Walking a nanobody across a helix and strand of an EthD family reductase

The target is an EthD family reductase from the bacterium Cobetia crustatorum, and the sequence used here may be one domain of a longer protein. The binder is a nanobody, a single antibody domain that usually meets its target through three loops, CDR1, CDR2 and CDR3. Both chains are numbered sequentially from their first residue, so the nanobody numbers do not follow an antibody numbering scheme.

Target sequence: MIKVNVLYPNGPQATFDFDYYRNTHLPLVAELLGDALQDKHVEMGLDASPGGEKAPYIAIGSLYFATVEAFHASLGPHAEQLMADVINFTNTQPSFQVSELL

Starting nanobody sequence: EVQLVESGGGLVQAGESLRLSCAASGSTDDIFLMGWYRQPPGKQREGVAAITSKGIALYAESVKGRFAISKANAKNTVYLQMNSLRPEDTAVYYCKVFLIIDGYWGQGTQVTVSS

Every structure and every outcome below was computed, not measured in a laboratory.

In its modelled pose, the starting design sat on a helix of the target and on the loop and strand that follow it. The helix offered two kinds of surface: the acidic Glu80, and a greasy stretch including Met83, Ala84, Val86 and Ile87. CDR1 used Phe32 against the target's Met83 and Leu33 against its Ala84. In CDR2, Thr52, Ser53 and Lys54 gathered around Glu80, while Ala50 met Ile87 and Leu58 met Ala84. In CDR3, Phe98 lay against Val86, and Lys96 and the backbone of Asp102 each hydrogen-bonded to Gln93 on the strand. The framework helped too: Tyr37 packed against Ile87 and Asn91 and hydrogen-bonded to the backbone of Thr90, Gln44 touched Thr15, and the backbone of Arg45 hydrogen-bonded to Asn91. Each step below changed one or more binder residues and was compared with the baseline, meaning the best design up to that point.

The first step was Y59F, in CDR2. Tyr59 sat at the margin of the interface, only grazing the target's Ile87 and Asn88. The mutation was neither favored nor disfavored by the calculation, and the baseline stayed as it was. Phe59 still grazed Asn88. The two side chains differ only by a hydroxyl group, which probably mattered little where contact was so light.

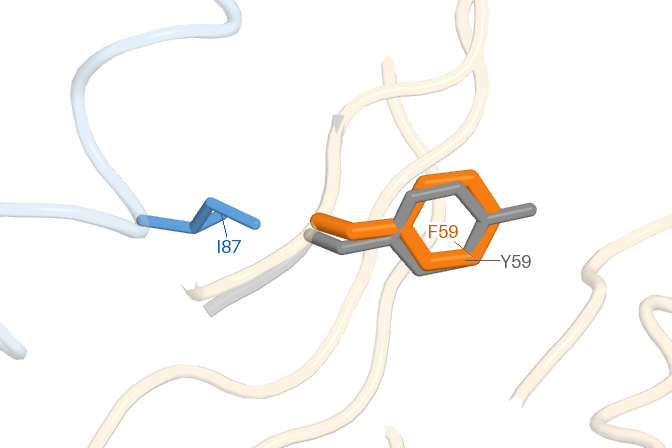
Close-up of Y59F, with the old side chain in gray, the new one in orange and the target's Ile87 in blue. Throughout, dashed lines are the polar contacts of just the one model drawn; the text counts only contacts that most of the models share.

The next step was L99I, in CDR3. Leu99 made only slight contact with the target's Gln93. The mutation was strongly disfavored by the calculation, so Leu99 was kept. With Ile99 the model no longer settled on a placement it could trust. Leucine and isoleucine are alike in size and greasiness, and the contacts do not explain so large a loss.

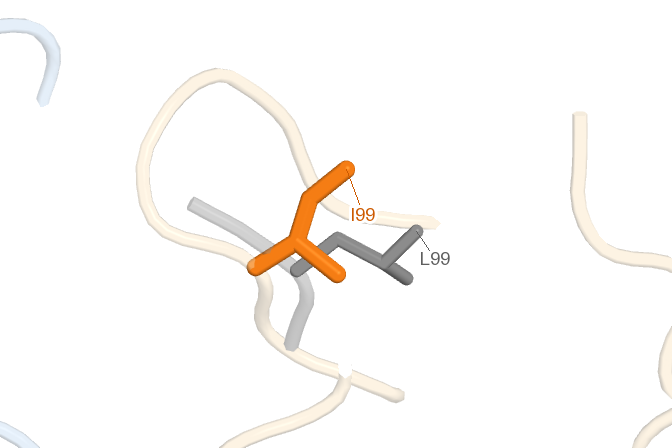
Close-up of L99I, where no target residue is close enough to be drawn.

I101E followed, also in CDR3. Ile101 was another residue with only a passing touch on Gln93. The calculation favored this mutation, and Glu101 was carried forward into a new baseline. Its contact with Gln93 was as slight as before, so the contacts do not account for the gain. One possibility is that a charged side chain suited a lightly covered position better than a greasy one.

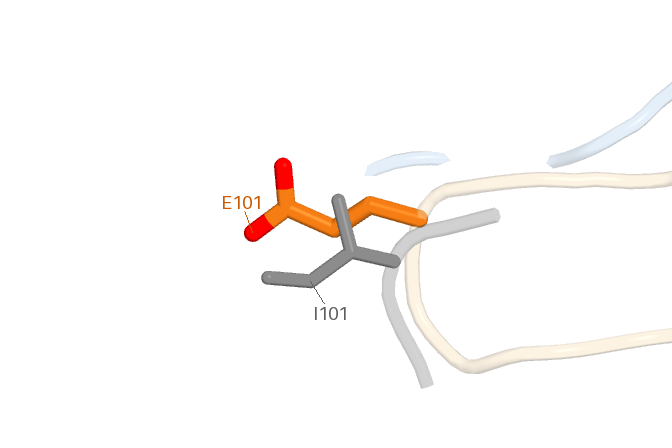
Close-up of I101E, where no target residue is close enough to be drawn.

The step after that was F98W. Phe98, in CDR3, packed against the target's Val86. The mutation was strongly favored by the calculation, and Trp98 joined the baseline beside Glu101. The new side chain reached Ile87 as well as Val86. Tryptophan is larger than phenylalanine and still aromatic, so it likely covered more of this greasy part of the helix.

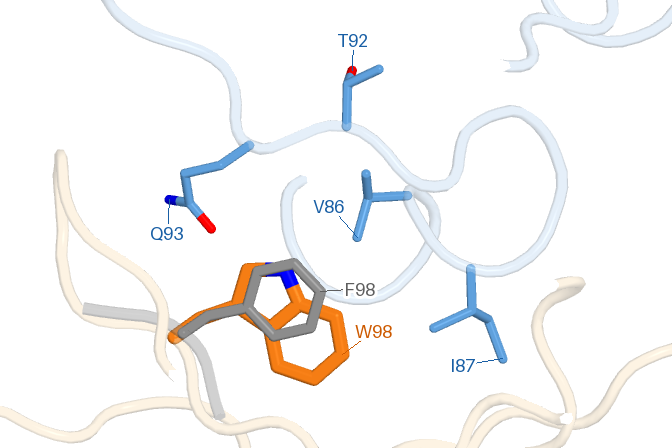
Close-up of F98W, with the target's Val86, Ile87, Thr92 and Gln93.

S53R came next, in CDR2. Ser53 hydrogen-bonded to the target's Glu80. The calculation put this variant level with the baseline, which did not change. Arg53 lost the hydrogen bond and only brushed Glu80. Arginine's positive charge near an acidic residue may have made up for the lost bond, or the bond may have been worth little to begin with.

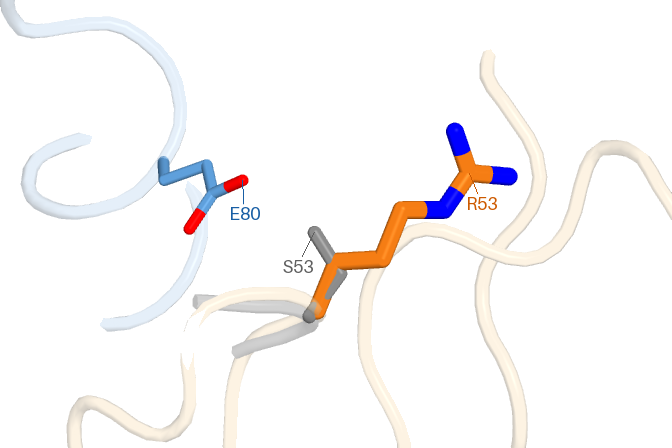
Close-up of S53R, with the target's Glu80.

The next step combined T52N, L58W and E101M. Thr52 both hydrogen-bonded to and packed against Glu80, Leu58 packed against Ala84 and Asp85, and Glu101 now lay against Phe96 on the target's strand. Together the mutations were strongly disfavored by the calculation, and none was kept. The model gave no dependable pose, so there are no new contacts to read. Because the three changes arrived together, the loss cannot be assigned to any one of them.

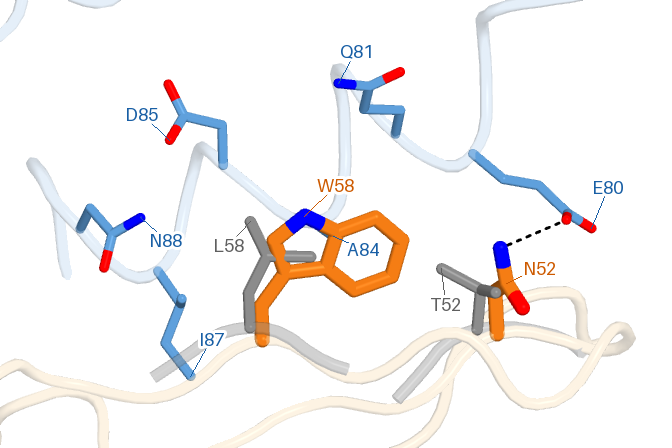
Close-up of L58W and T52N, with the target's Glu80, Gln81, Ala84, Asp85, Ile87 and Asn88.

K54Y was the following step. Lys54, in CDR2, packed against Glu80. The calculation strongly disfavored the change, and the lysine stayed. The complex was no longer placed with confidence. Tyrosine is neutral, so the likely reason is the loss of a positive charge beside an acidic residue.

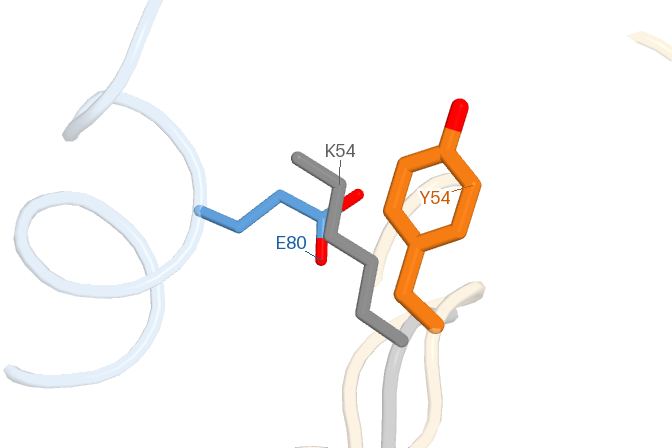
Close-up of K54Y, with the target's Glu80.

Another combined step brought in T52N, I100Q and D102L. Thr52 held Glu80 as before, Ile100 lightly touched Gln93, Pro94 and Phe96, and the backbone of Asp102 hydrogen-bonded to Gln93. The set was strongly disfavored by the calculation, and the baseline stood. Again no reliable pose emerged. T52N had now appeared in two failed sets, but never alone, so its own effect remained unknown, as did those of I100Q and D102L.

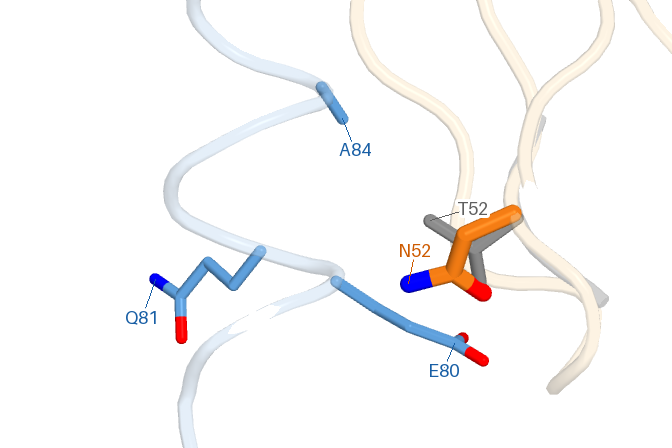
Close-up of T52N laid onto the earlier design's pose, with the target's Glu80, Gln81 and Ala84.

L99H returned to CDR3, where Leu99 still made only slight contact with Gln93. This mutation, too, was strongly disfavored by the calculation, and Leu99 remained. The backbone of His99 gained a hydrogen bond to Gln93, but other contacts vanished: Gln44 with Gln13, the backbone of Arg45 with Asn91, and Lys96 with Gln93. The single new bond probably did not repay those losses.

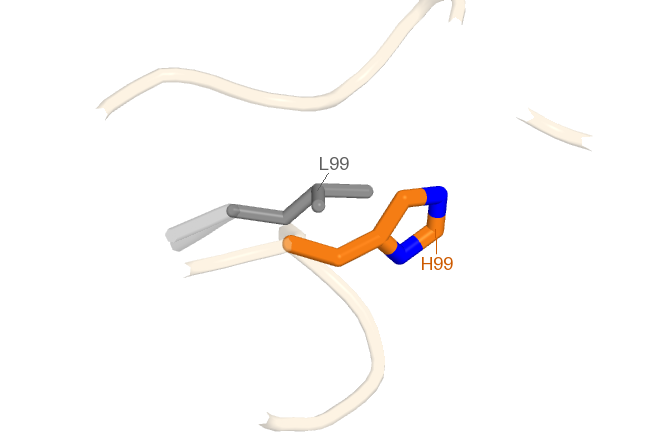
Close-up of L99H, where no target residue is close enough to be drawn.

The step that followed was A50Y. Ala50, in CDR2, packed its small side chain against the target's Ile87. The calculation strongly disfavored the mutation, and the alanine was retained. No trustworthy pose was found for the variant. Tyrosine is far bulkier than alanine, and there was probably too little room for it.

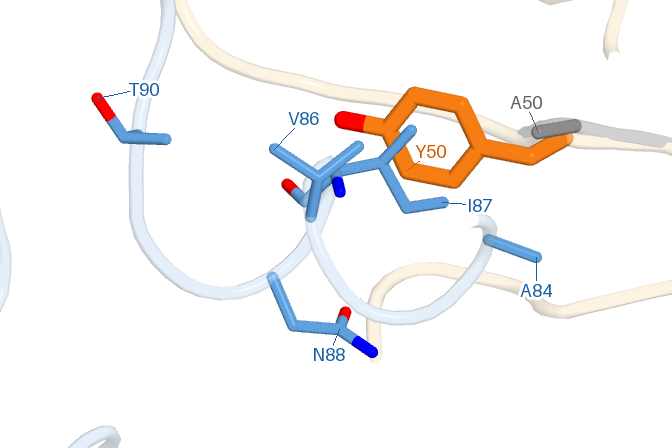
Close-up of A50Y laid onto the earlier design's pose, with the target's Ala84, Val86, Ile87, Asn88 and Thr90.

W98H revisited the CDR3 position where Trp98 packed against Val86 and Ile87. It was strongly disfavored by the calculation, so the tryptophan stayed. The model lost its confident placement. Histidine has a ring, but a smaller and more polar one, which likely suits these greasy neighbors poorly.

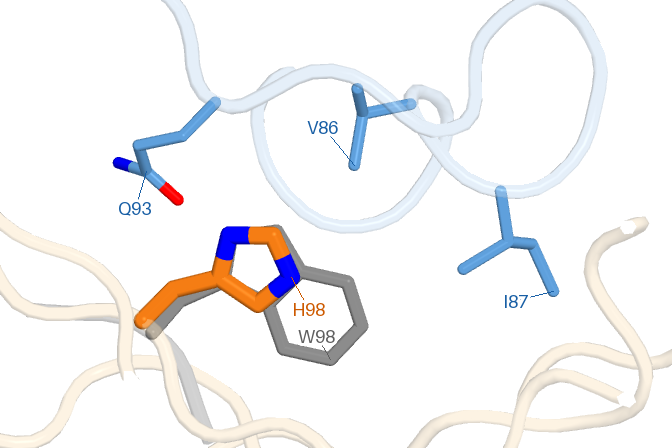
Close-up of W98H, with the target's Val86, Ile87 and Gln93.

K54H tried a different replacement for the lysine that packed against Glu80. The calculation disfavored it, though less severely than K54Y, and Lys54 was kept. His54 still packed against Glu80 and even hydrogen-bonded to it, so local contact was not what went missing. Histidine is usually mostly uncharged near neutral pH, and the weaker positive charge may explain the drop.

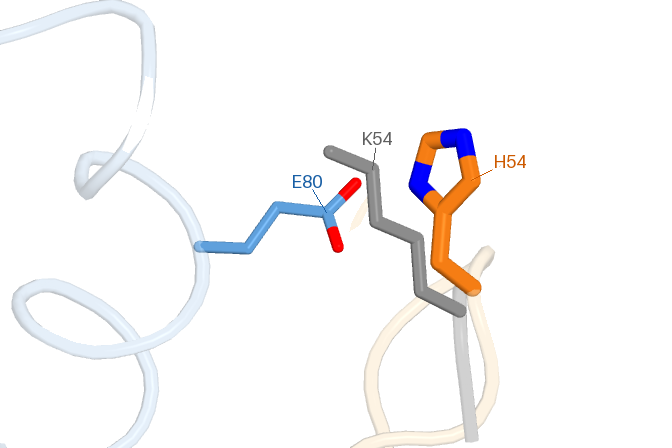
Close-up of K54H, with the target's Glu80.

F32D moved to CDR1, where Phe32 packed against the target's Met83. The mutation was strongly disfavored by the calculation, and the baseline kept its phenylalanine. Asp32 hardly reached Met83, although neighboring Leu33 now packed there. A small, charged side chain is a poor partner for a greasy methionine, and Leu33 apparently could not make up the difference.

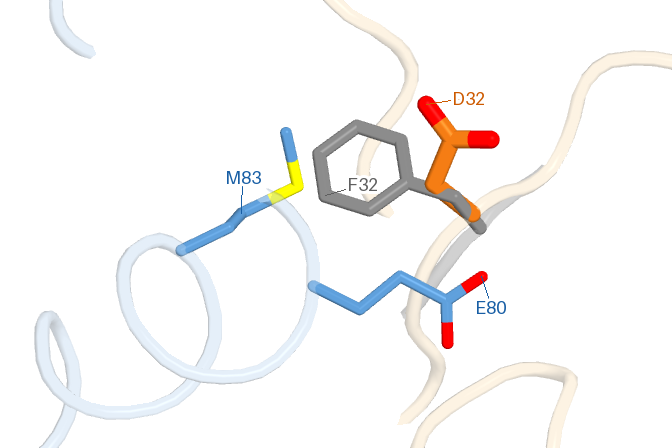
Close-up of F32D, with the target's Glu80 and Met83.

S53N came next, replacing the serine that hydrogen-bonded to Glu80. The outcome was level with the baseline, neither favored nor disfavored by the calculation, and Ser53 stayed. Asn53 made only a glancing contact with Glu80. As with S53R, giving up the serine's hydrogen bond carried no visible cost, which suggests that the bond added little.

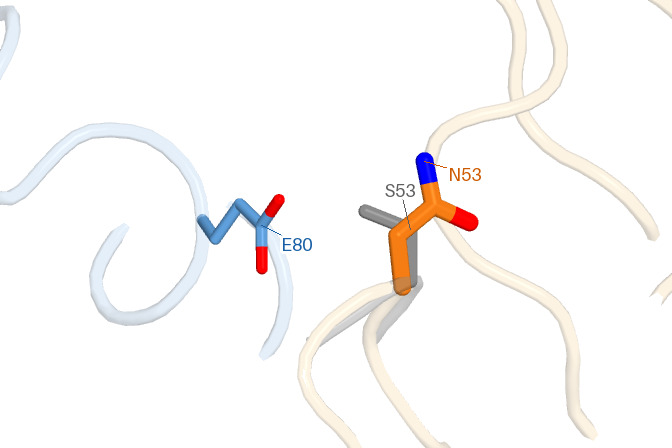
Close-up of S53N, with the target's Glu80.

T52L then tested Thr52 alone. This threonine hydrogen-bonded to Glu80 and packed against it. The calculation strongly disfavored the mutation, and Thr52 was kept. The variant had no pose the model could stand behind. Leucine's side chain cannot form hydrogen bonds, so it probably left the acidic Glu80 without a suitable partner.

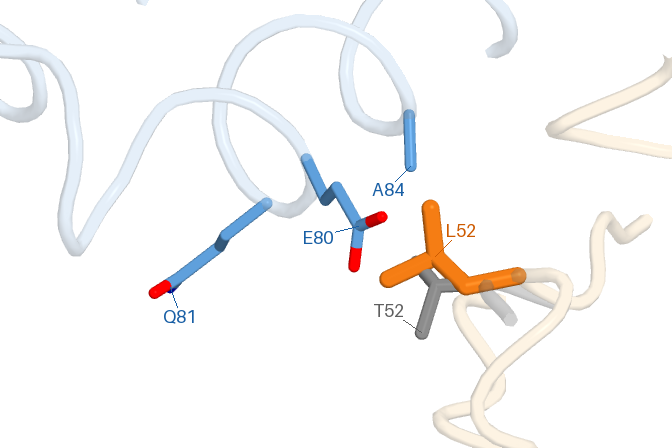
Close-up of T52L, with the target's Glu80, Gln81 and Ala84.

The next step joined L33M, S53R and L58A. Leu33 packed against Ala84, Ser53 hydrogen-bonded to Glu80, and Leu58 packed against Ala84 and Asp85. The combination was favored by the calculation, and all three mutations entered the baseline. Met33 touched Met83 as well as Ala84, Ala58 met Ala84 and Ile87, and Arg53 only skimmed Glu80, while Ala50 lost its contact with Ile87. S53R had been neutral by itself, so the gain more likely came from L33M, L58A or the combination, but these were not separated.

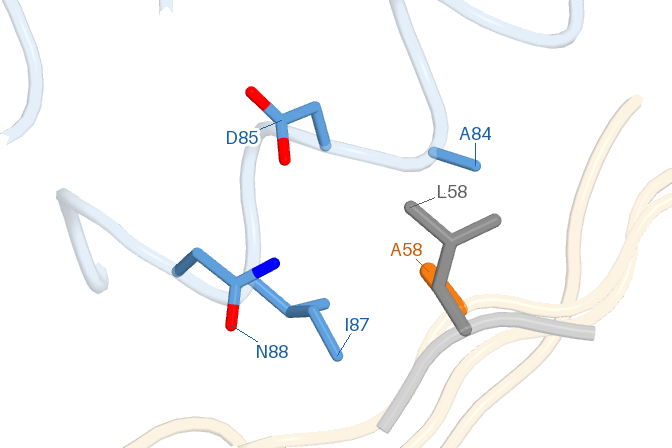
Close-up of L58A, with the target's Ala84, Asp85, Ile87 and Asn88.

I56L was tried on this updated baseline. Ile56, in CDR2, packed against the target's Gln81. The mutation came out even, neither favored nor disfavored by the calculation, and Ile56 stayed. Leu56 packed against Gln81 just as before, though the backbone of Lys54 lost its hydrogen bond to Glu80. The two side chains are similar in size and greasiness, which fits the flat result.

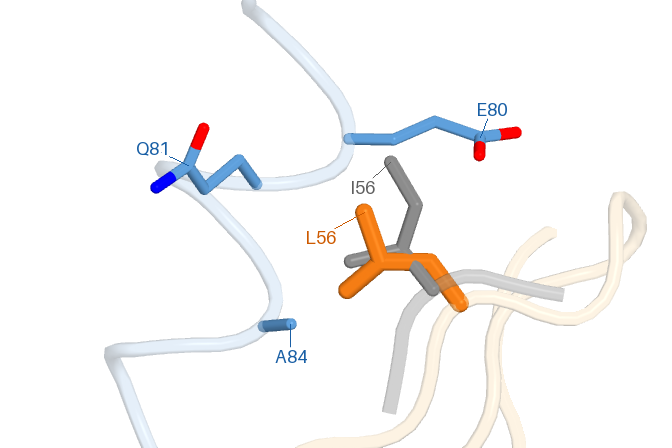
Close-up of I56L, with the target's Glu80, Gln81 and Ala84.

R53S reversed one member of the earlier trio. Arg53 only brushed Glu80. The calculation showed no real preference between the two, and the baseline retained its arginine. Ser53 made an equally faint contact with Glu80, without the hydrogen bond seen in the starting design. With so little contact either way, the choice of side chain probably mattered little.

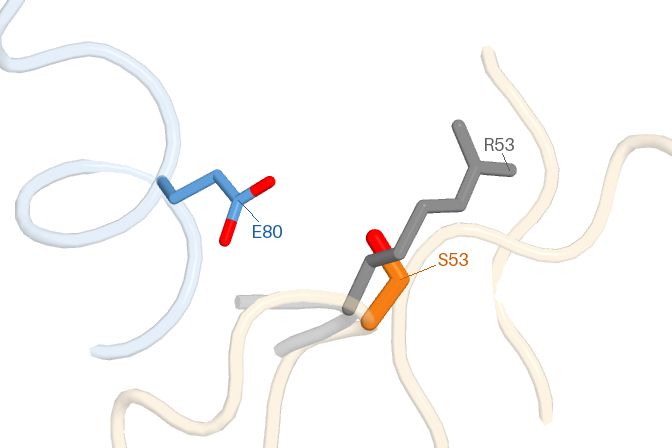
Close-up of R53S, with the target's Glu80.

A58F returned to the CDR2 position where Ala58 packed against Ala84 and Ile87. The mutation was strongly disfavored by the calculation, and Ala58 stayed. Phe58 packed against Gln81 and Ala84, and Ala50 regained Ile87, but Gln44 lost its hydrogen bond to the backbone of Pro12 and the backbone of Lys54 lost its bond to Glu80. The much larger side chain probably disturbed the fit around it.

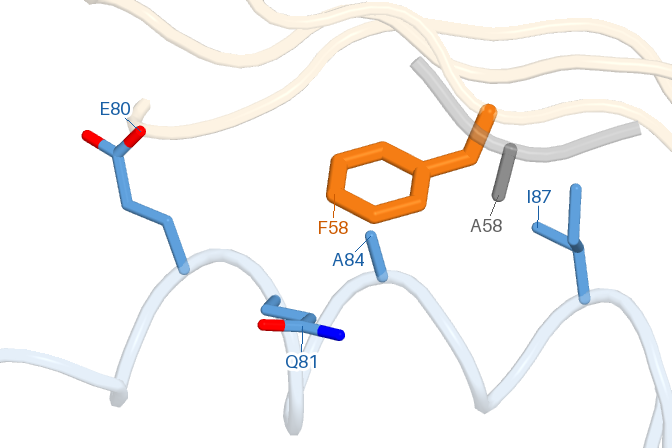
Close-up of A58F, with the target's Glu80, Gln81, Ala84 and Ile87.

The best design of the series was therefore the baseline that carried L33M, S53R, L58A, F98W and I101E. The calculation strongly favored it over the starting design, and its predicted interface was confident.

Final nanobody sequence: EVQLVESGGGLVQAGESLRLSCAASGSTDDIFMMGWYRQPPGKQREGVAAITRKGIAAYAESVKGRFAISKANAKNTVYLQMNSLRPEDTAVYYCKVWLIEDGYWGQGTQVTVSS

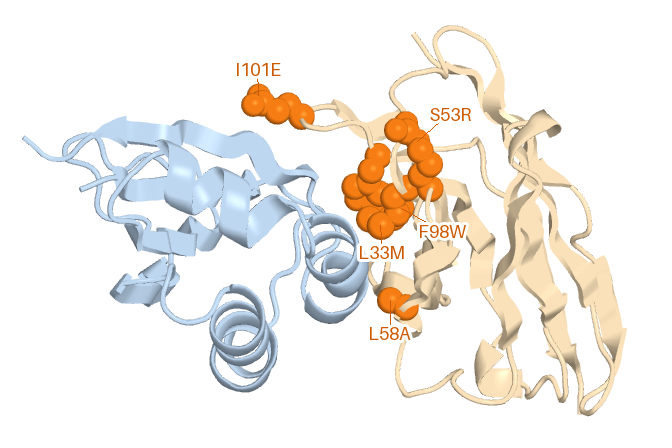
The whole final complex, with the target in pale blue, the binder in pale orange and the side chains that differ from the start shown as orange spheres.

What does this target want from a binder? The predictions favor a nanobody that meets the greasy part of the helix with greasy side chains and Glu80 with polar or positively charged ones. Position 98 gave the clearest lesson: a large aromatic works against Val86 and Ile87, with tryptophan preferred to phenylalanine and histidine a poor substitute. At position 32, phenylalanine suits Met83 and aspartate does not. Methionine at position 33 reaches both Met83 and Ala84, but its benefit was seen only in company.

Around Glu80, the predictions favor keeping Lys54, since both tyrosine and histidine did worse, and Thr52, since leucine failed there. Asparagine at 52 was never judged alone. Position 53 is permissive: serine, arginine and asparagine ranked about equally.

Small residues look best where CDR2 runs close to the helix. Tyrosine at 50 and phenylalanine at 58 were both costly, while alanine at 58 belonged to a successful set. Leucine at 99 is worth leaving alone even though it hardly touches the target, because isoleucine and histidine both failed. At 101, glutamate was preferred to isoleucine, for reasons the contacts do not show. Swaps between close relatives at 56 and 59 changed little.

Finally, Tyr37, Gln44, Arg45 and Lys96 hold the loops and strand beside the helix in the final model. They were never varied, so their importance is inferred from contacts alone. Asp102 also contacts the strand, through its backbone, but it was changed only as part of a failed set. The cautious course is to preserve all five, and to avoid bulk at 50 and 58, lost charge at 54, and a charged or strongly polar side chain where the helix is greasy.